# Redesigning a minibinder against an HxlR-type helix-turn-helix protein

The target is an HTH hxlR-type domain-containing protein from Actinomycetes.

Target sequence: MATYDAGMSEATLGNVPFRVDNCSIERTLGIVGEKWTFLVLREAFSGVRRFADMQAATGAPRQVLSARLTRLVEEGLLRKVPYREPGQRQRDEYRLTEMGRDLYPIMVALMHWGDRYLSEPDGPPVLLTHRGCGALIEQRFRCADGHEVAGPLEVTPLPGPGASLTPEARAGSGGS

Starting binder: SEVERVATVVRARRRAVEEGDEVAPWMLLEYLHRVRRMARETSDPEARRELEELAREVAEIYERLMRLLDER

Computed backbone of the complex, before any changes:
Amino acid sequence: MATYDAGMSEATLGNVPFRVDNCSIERTLGIVGEKWTFLVLREAFSGVRRFADMQAATGAPRQVLSARLTRLVEEGLLRKVPYREPGQRQRDEYRLTEMGRDLYPIMVALMHWGDRYLSEPDGPPVLLTHRGCGALIEQRFRCADGHEVAGPLEVTPLPGPGASLTPEARAGSGGS
Amino acid sequence: SEVERVATVVRARRRAVEEGDEVAPWMLLEYLHRVRRMARETSDPEARRELEELAREVAEIYERLMRLLDER
């Protein structure tokens, strides 16, 4: 039974109390949760690396694009790499890091969801297939023992090492 | 212009593929479809012709990328 904790929300999942405000999804959205940020990343996945080319590709106002690129570099999704055209000053281009490239499966999930629920009348414009066998790419949840997980009712959340316990849970039972 | 913006982006993507950068093939294919849509939707015949040529260039870049990946 959850007890009231003044000034903070409480939740219980699987009978273990922990704070709801310690959410990895929220932290991720703090980096990539704006429309311009995903558009920049989409172009970076397409090989667009230079500021002017990014601006042409996204249509973003210059100040917005500068802020997004700065933030993505600060968070480690992009890195600056110097380049020089013949006869010109050295400049920087922006390249995906391994951390940034690891967003690829998330981009695919967004595309598949959009294809299913927001499709155009003629169906999805792109199908992803495995280069080795030609079969459609699917995204499925599996547990560490290989069982397919069909949905949220088959998942039990447990507190991880970084979980924040409520004051009542830390202090033991105390009542109101 | 829109045609000039597309041309700039196509050039940037060709450069990335030619330099061996990791370019996601899916993103090139999606861009091809976007340029083709732009060509169908414009009412300016010259812009349409230019966009259709740019779409062919994107298709060539995509096929070059796929050949390079097959050679690895």

All structures and outcomes here are computational predictions of the interface, and none is measured.

## Round 1: E19→R/E22→K

E19→R/E22→K is a probable impairment to binding. In the starting binder, E19 on helix 1 pairs with target R49, and E22 in the following loop pairs with target R101. Reversing both charges leaves no reliable pose, plausibly because two salt bridges go at once, though neither replacement can be blamed alone. The start remains the parent sequence.

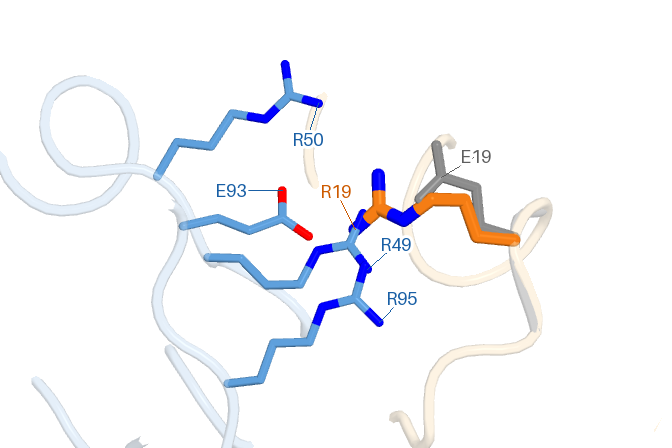
E19→R laid onto the parent's pose near target R49, R50, E93 and R95, with the old side chain gray, the new one orange and target residues blue. The close-ups each come from a single predicted structure, whose polar contacts are dashed; the text counts only contacts that most of the models share.

## Round 2: A16→Q/R37→H

The A16→Q/R37→H replacements are predicted to reduce affinity. A16 on helix 1 rests against target G47, while R37 on helix 2 forms a salt bridge with target E120. The variant cannot be placed with confidence and is dropped. Glutamine may fit poorly so close to the target backbone, and a mostly neutral histidine is a weak substitute for arginine in an ion pair.

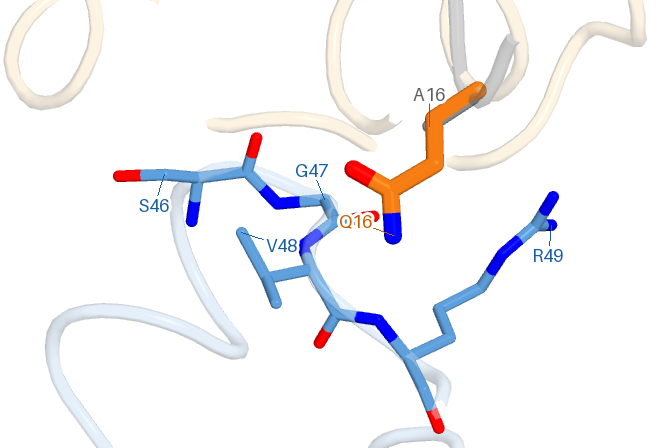
A16→Q laid onto the parent's pose, beside target S46, G47, V48 and R49.

## Round 3: R15→E/W26→I

With R15→E/W26→I, the modelled interaction is undermined. R15 on helix 1 pairs with target D53, and W26 on helix 2 covers a hydrophobic patch of target Y104, M107, V108, M111 and L128. Glutamate could repel that aspartate, and isoleucine would cover less of the patch, but without a dependable pose both ideas remain inferences. The parent sequence stands.

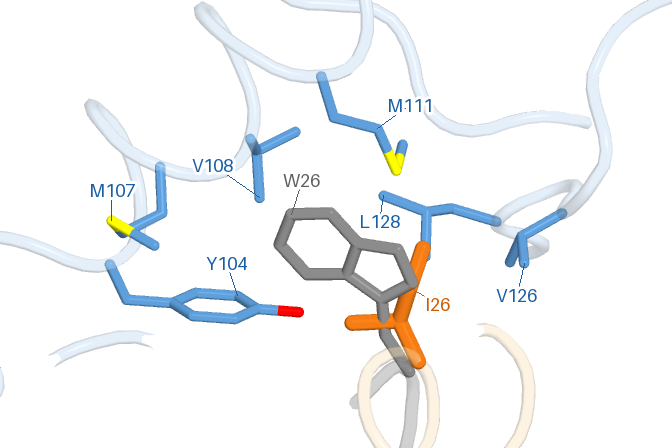
W26→I with target Y104, M107, V108, M111, V126 and L128.

## Round 4: T8→Q/M27→F

For T8→Q/M27→F, the computed verdict is strongly beneficial. On helix 1, T8 simply leans on target D53 and A56, whereas Q8 hydrogen-bonds to target D53 and the backbone of A52. On helix 2, F27 keeps methionine's contacts with target R42, F45, S46 and M107 and adds Y104, so a ring seems to suit this partly aromatic site. Binder R13 also gains a hydrogen bond to the target S46 backbone. Either replacement could be responsible, and both enter the parent sequence.

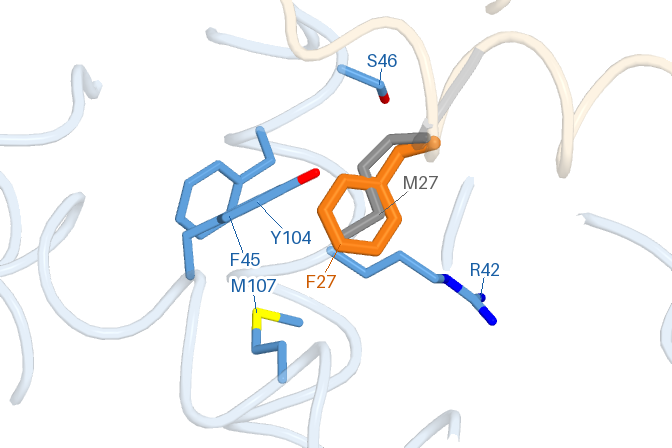
M27→F among target R42, F45, S46, Y104 and M107.

## Round 5: R15→V/R34→K

R15→V/R34→K probably impairs binding. V15 gives up arginine's packing against target R50 and only grazes R49. On helix 2, K34 loses the salt bridge to target E43 and just brushes A57, while binder H33 lets go of target P125. Both arginines sit near positive target residues, but their contacts apparently outweigh any repulsion. Neither replacement is kept.

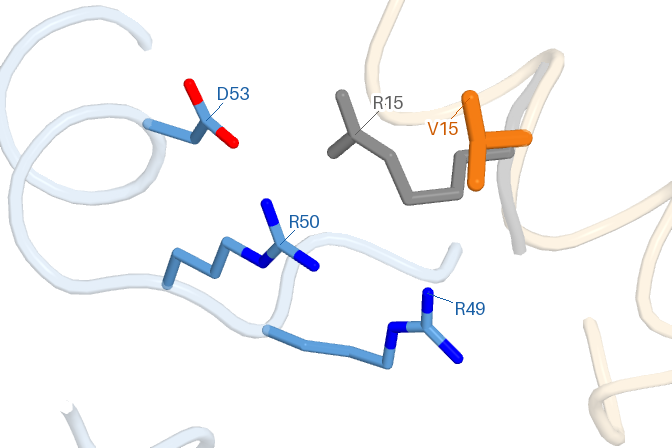
R15→V near target R49, R50 and D53.

## Round 6: A16→D/F27→T

The A16→D/F27→T pair sharply reduces predicted affinity. No convincing pose emerges, and the parent sequence stays. Aspartate would press a charge against target G47 where a methyl group sat, and threonine is probably too short and polar to span target F45, Y104 and M107 as phenylalanine does.

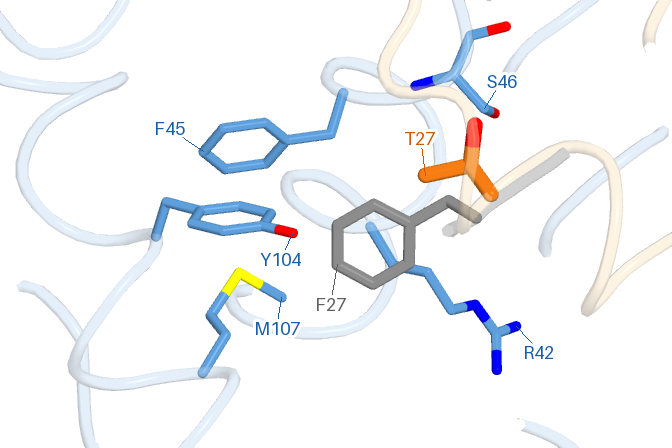
F27→T laid onto the parent's pose, among target R42, F45, S46, Y104 and M107.

## Round 7: W26→V/D70→Q

With W26→V/D70→Q, the predicted interaction is badly undermined. V26 still reaches target Y104, M111 and L128 but loses M107, V108 and V126. On helix 3, D70 has a salt bridge to target R131, whereas Q70 finds no lasting partner. The likely cost is some mix of the lost ion pair and hydrophobic coverage that nothing replaces. The variant is discarded.

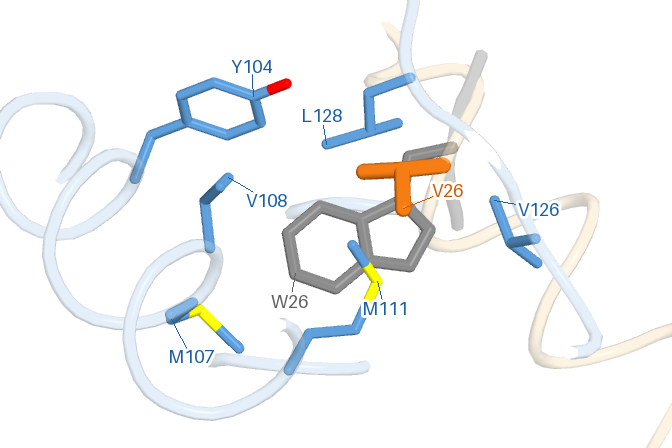
W26→V with target Y104, M107, V108, M111, V126 and L128.

## Round 8: A16→G/F27→M

The computed verdict on A16→G/F27→M is strongly detrimental. The binder's placement becomes uncertain, and the parent sequence is retained. Glycine removes the methyl group facing target G47 and may loosen helix 1, while methionine removes the ring beside target Y104. The starting design does dock with M27, which casts suspicion on glycine without isolating it.

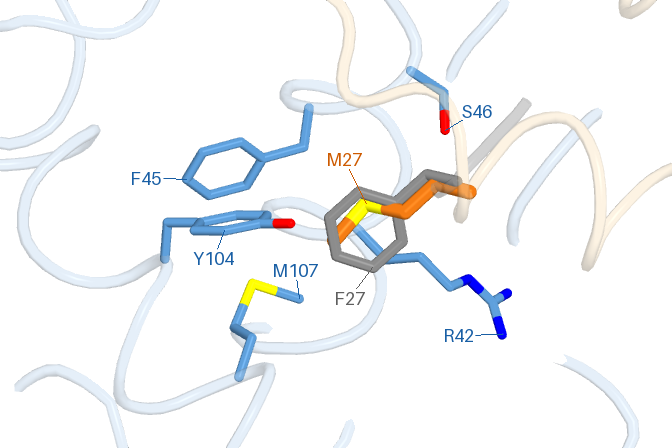
F27→M among target R42, F45, S46, Y104 and M107.

## Round 9: Q8→R/F27→M

Q8→R/F27→M is a probable impairment. R8 trades glutamine's two hydrogen bonds for a salt bridge with target D53 and packing along target A52, D53 and A56. M27 holds target R42, F45 and S46 but loses Y104 and M107, and binder R13 loses its bond to the target S46 backbone. The new ion pair seemingly cannot make up for all this, and the parent sequence is unchanged.

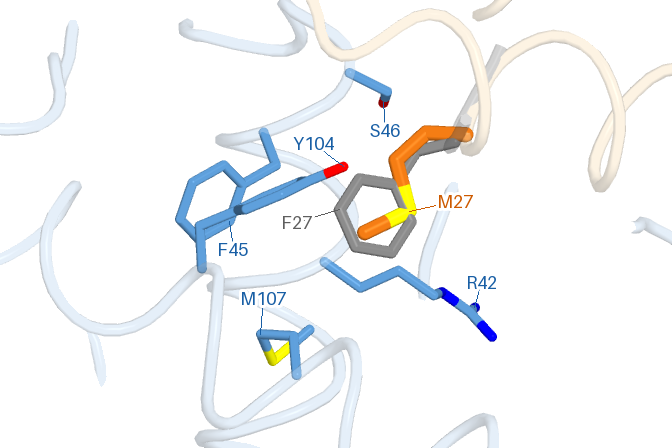
F27→M beside target R42, F45, S46, Y104 and M107.

## Round 10: D21→Q/V23→S

The D21→Q/V23→S replacements are expected to reduce affinity greatly. Both lie in the loop between binder helices 1 and 2. Q21 still touches target R49 but cannot form aspartate's salt bridge, and S23 only skims target F45, S46 and G47, where valine sat against S46. The binder also loses the R13 bond to the target S46 backbone and the H33 packing against target P125, suggesting that this loop helps seat both helices. The original loop stays.

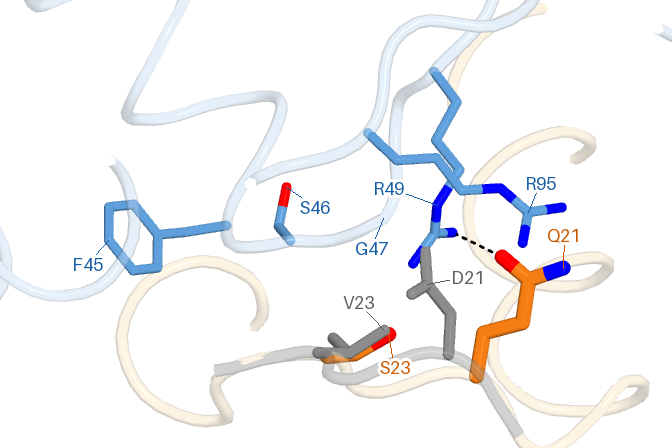
V23→S and D21→Q with target F45, S46, G47, R49 and R95.

## Round 11: Q8→W/A16→E

Under Q8→W/A16→E, the modelled interaction is severely undermined. There is no trustworthy pose to inspect, and the pair is dropped. A bulky indole is unlikely to reproduce glutamine's hydrogen bonds to target A52 and D53, and glutamate brings both size and charge to the close approach at target G47.

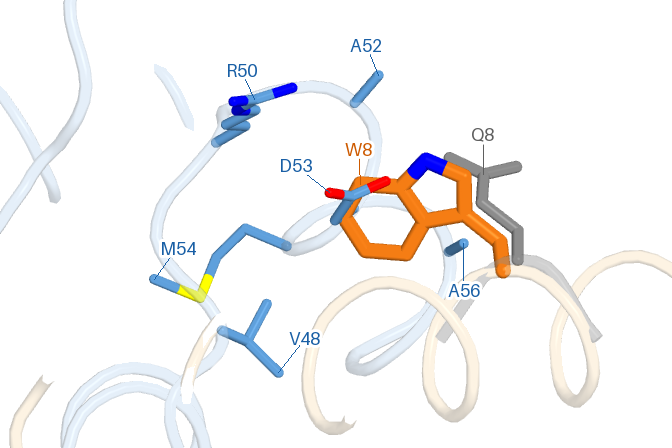
Q8→W laid onto the parent's pose, near target V48, R50, A52, D53, M54 and A56.

## Round 12: R13→Q/E19→R

For R13→Q/E19→R, the predicted verdict is strongly beneficial. Q13 on helix 1 keeps a hydrogen bond to target S46 but gives up arginine's other contacts, including the salt bridge to target E43. R19 exchanges a salt bridge with target R49 for one with E93, despite lying near target R49, R50 and R95.

The neighbours adjust too. Binder D21 gains a salt bridge to target R95, E22 a backbone hydrogen bond to target R49, and Q8 packing against target A56, while W26 loses target V126 and H33 loses target P125. The gain may come from a better-seated loop, although such mixed changes do not fully explain its size. E19→R also appears in the unfavorable pair of round 1, so context seems to matter, perhaps including an acidic residue at binder position 22. Both replacements join the parent sequence.

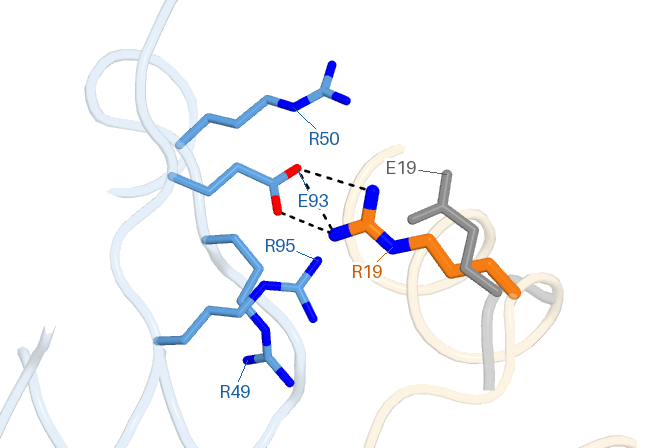
E19→R among target R49, R50, E93 and R95.

## Round 13: F27→M/L69→Y

F27→M/L69→Y probably weakens binding. M27 again falls short of target Y104. On helix 3, L69 lies against target R131 and makes a backbone hydrogen bond to it, whereas Y69 hardly reaches it. Binder M66 picks up a backbone hydrogen bond to that arginine, apparently too little compensation, and the parent sequence holds.

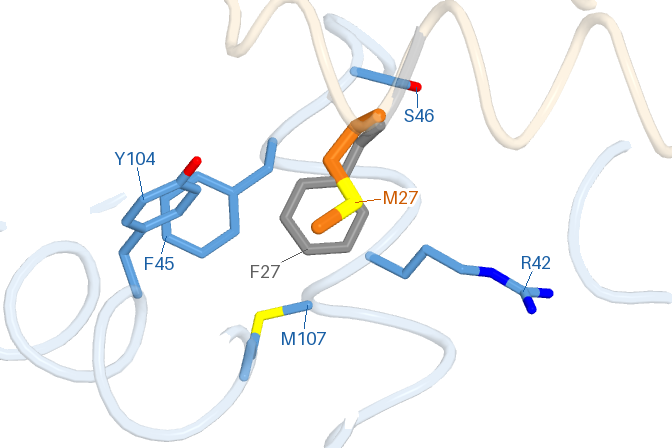
F27→M with target R42, F45, S46, Y104 and M107.

## Round 14: Q8→T/F27→M

The Q8→T/F27→M pair lowers computed affinity. It undoes round 4 in the newer background: T8 keeps the packing against target D53 and A56 but loses both hydrogen bonds, and M27 loses target Y104. This supports keeping Q8 and F27, though it still does not separate their contributions.

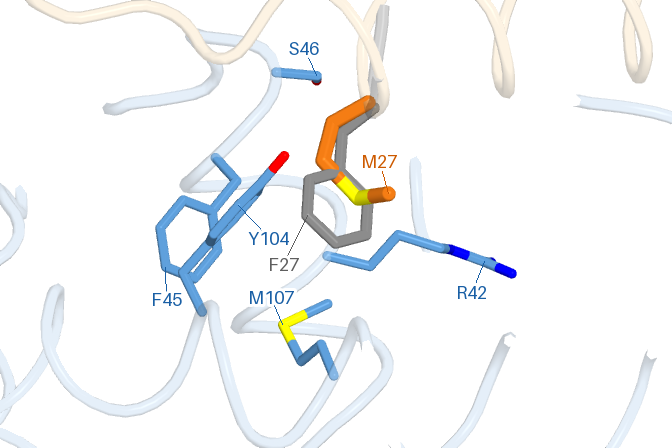
F27→M near target R42, F45, S46, Y104 and M107.

## Round 15: A24→M/F27→Q

With A24→M/F27→Q, the predicted interaction is undermined. In the binder loop, M24 preserves the main-chain hydrogen bond and packing with target F45 and extends to target Y104. Q27, however, loses target Y104 and M107, and binder L69 no longer packs against target R131. Reaching the tyrosine from the loop seems not to offset exchanging a ring for a polar amide. Neither replacement carries forward.

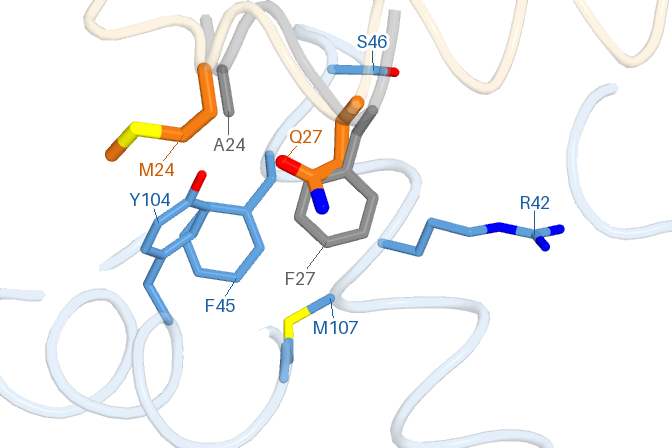
F27→Q and A24→M with target R42, F45, S46, Y104 and M107.

## Round 16: W26→G/E30→L

The computed verdict on W26→G/E30→L is beneficial. Glycine surrenders tryptophan's broad packing and only grazes target V126 and L128. One turn along helix 2, L30 gives up glutamate's salt bridge to target R42 and settles on target M111 and V126, while binder H33 regains target P125.

Unlike the earlier pairs that shrink W26, this one supplies another hydrophobic side chain for part of the same patch. That may be the difference, but the contacts do not fully account for a net gain, and nothing shows that glycine helps alone. Both replacements enter the parent sequence.

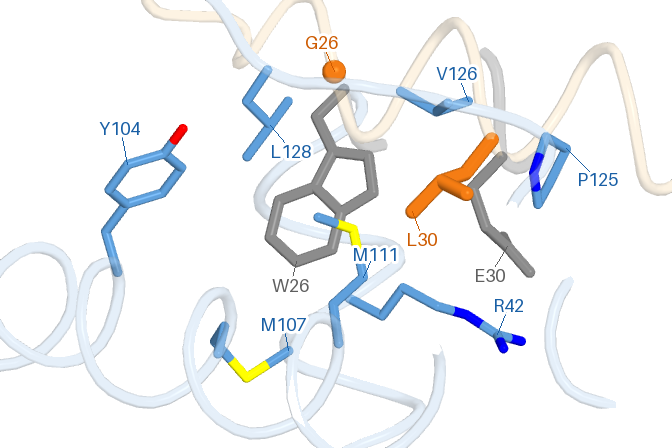
W26→G and E30→L with target R42, Y104, M107, M111, P125, V126 and L128.

## Round 17: A16→M/R34→M

A16→M/R34→M is a probable impairment, and a large one. In the parent sequence, R34 lies along target R42, pairs with target E43 and hydrogen-bonds to the target A57 backbone. Methionine can make neither polar contact, and at binder position 16 it may crowd target G47. The variant has no reliable pose and is set aside.

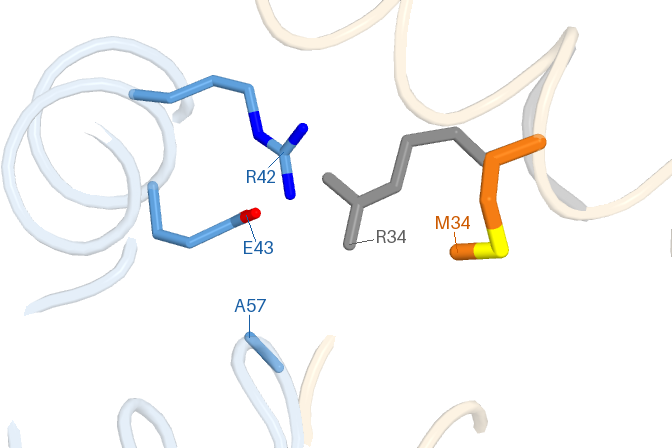
R34→M laid onto the parent's pose, near target R42, E43 and A57.

## Round 18: E22→D/F27→Y

The E22→D/F27→Y replacements are predicted to reduce affinity sharply, conservative as they look. D22 keeps the backbone hydrogen bond to target R49 but loses the salt bridge to target R101, presumably for want of one methylene. Y27 touches target R42, F45, S46 and Y104 but no longer M107, perhaps because accommodating the hydroxyl shifts the ring. The parent sequence stands.

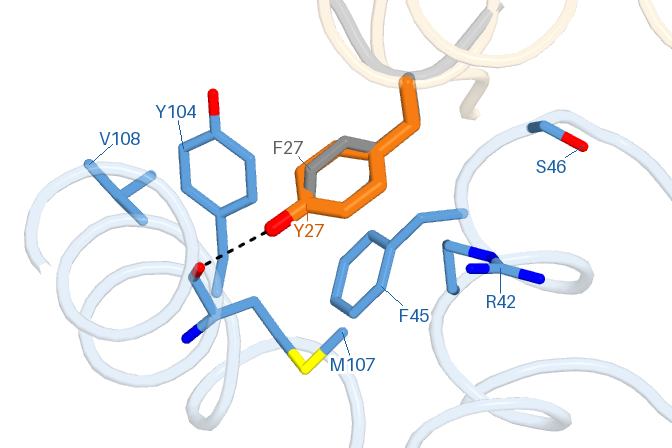
F27→Y among target R42, F45, S46, Y104, M107 and V108.

## The resulting design and what the target favors

The best design comes from round 16. It carries T8→Q/R13→Q/E19→R/W26→G/M27→F/E30→L, has a confidently modelled interface, and is predicted to bind far better than the start.

Final binder: SEVERVAQVVRAQRRAVERGDEVAPGFLLLYLHRVRRMARETSDPEARRELEELAREVAEIYERLMRLLDER

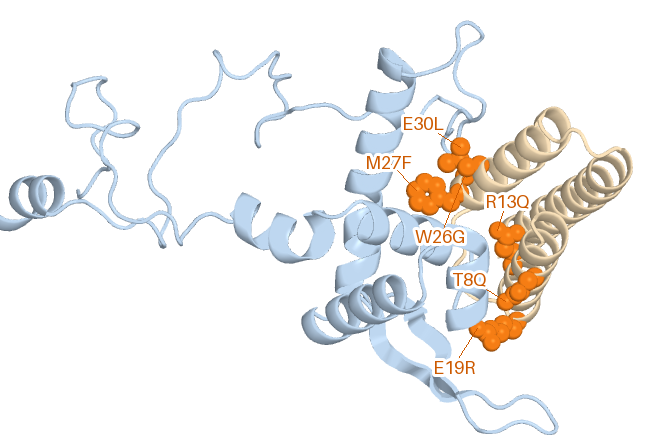
The whole final complex, with the target pale blue, the binder pale orange and side chains that differ from the start as orange spheres.

Every replacement comes paired with another, so preferences at single positions are inferences. On helix 2, the predictions favor phenylalanine at 27, against target F45, S46, Y104 and M107. They also favor hydrophobic cover around target M111 and V126, which L30 can supply with glycine at 26. Further along, binder R34 and R37 meet target E43 and E120.

On helix 1, they favor a hydrogen-bonding glutamine at 8 for target A52 and D53, and alanine at 16 against target G47. Every variant at 16, larger or smaller, loses its reliable pose. Arginine at 19 can reach target E93, and does well alongside Q13 and an acidic loop.

In that loop, the models prefer D21 for target R49, the longer E22 for target R101, and nonpolar V23 against target S46, with the A24 backbone bonded to target F45. On helix 3, L69 and D70 hold target R131.

The predictions argue against changing A16, putting methionine, tyrosine or a polar side chain at 27, shrinking W26 without hydrophobic compensation, replacing R34, and neutralizing, shortening or reversing the loop's acidic side chains.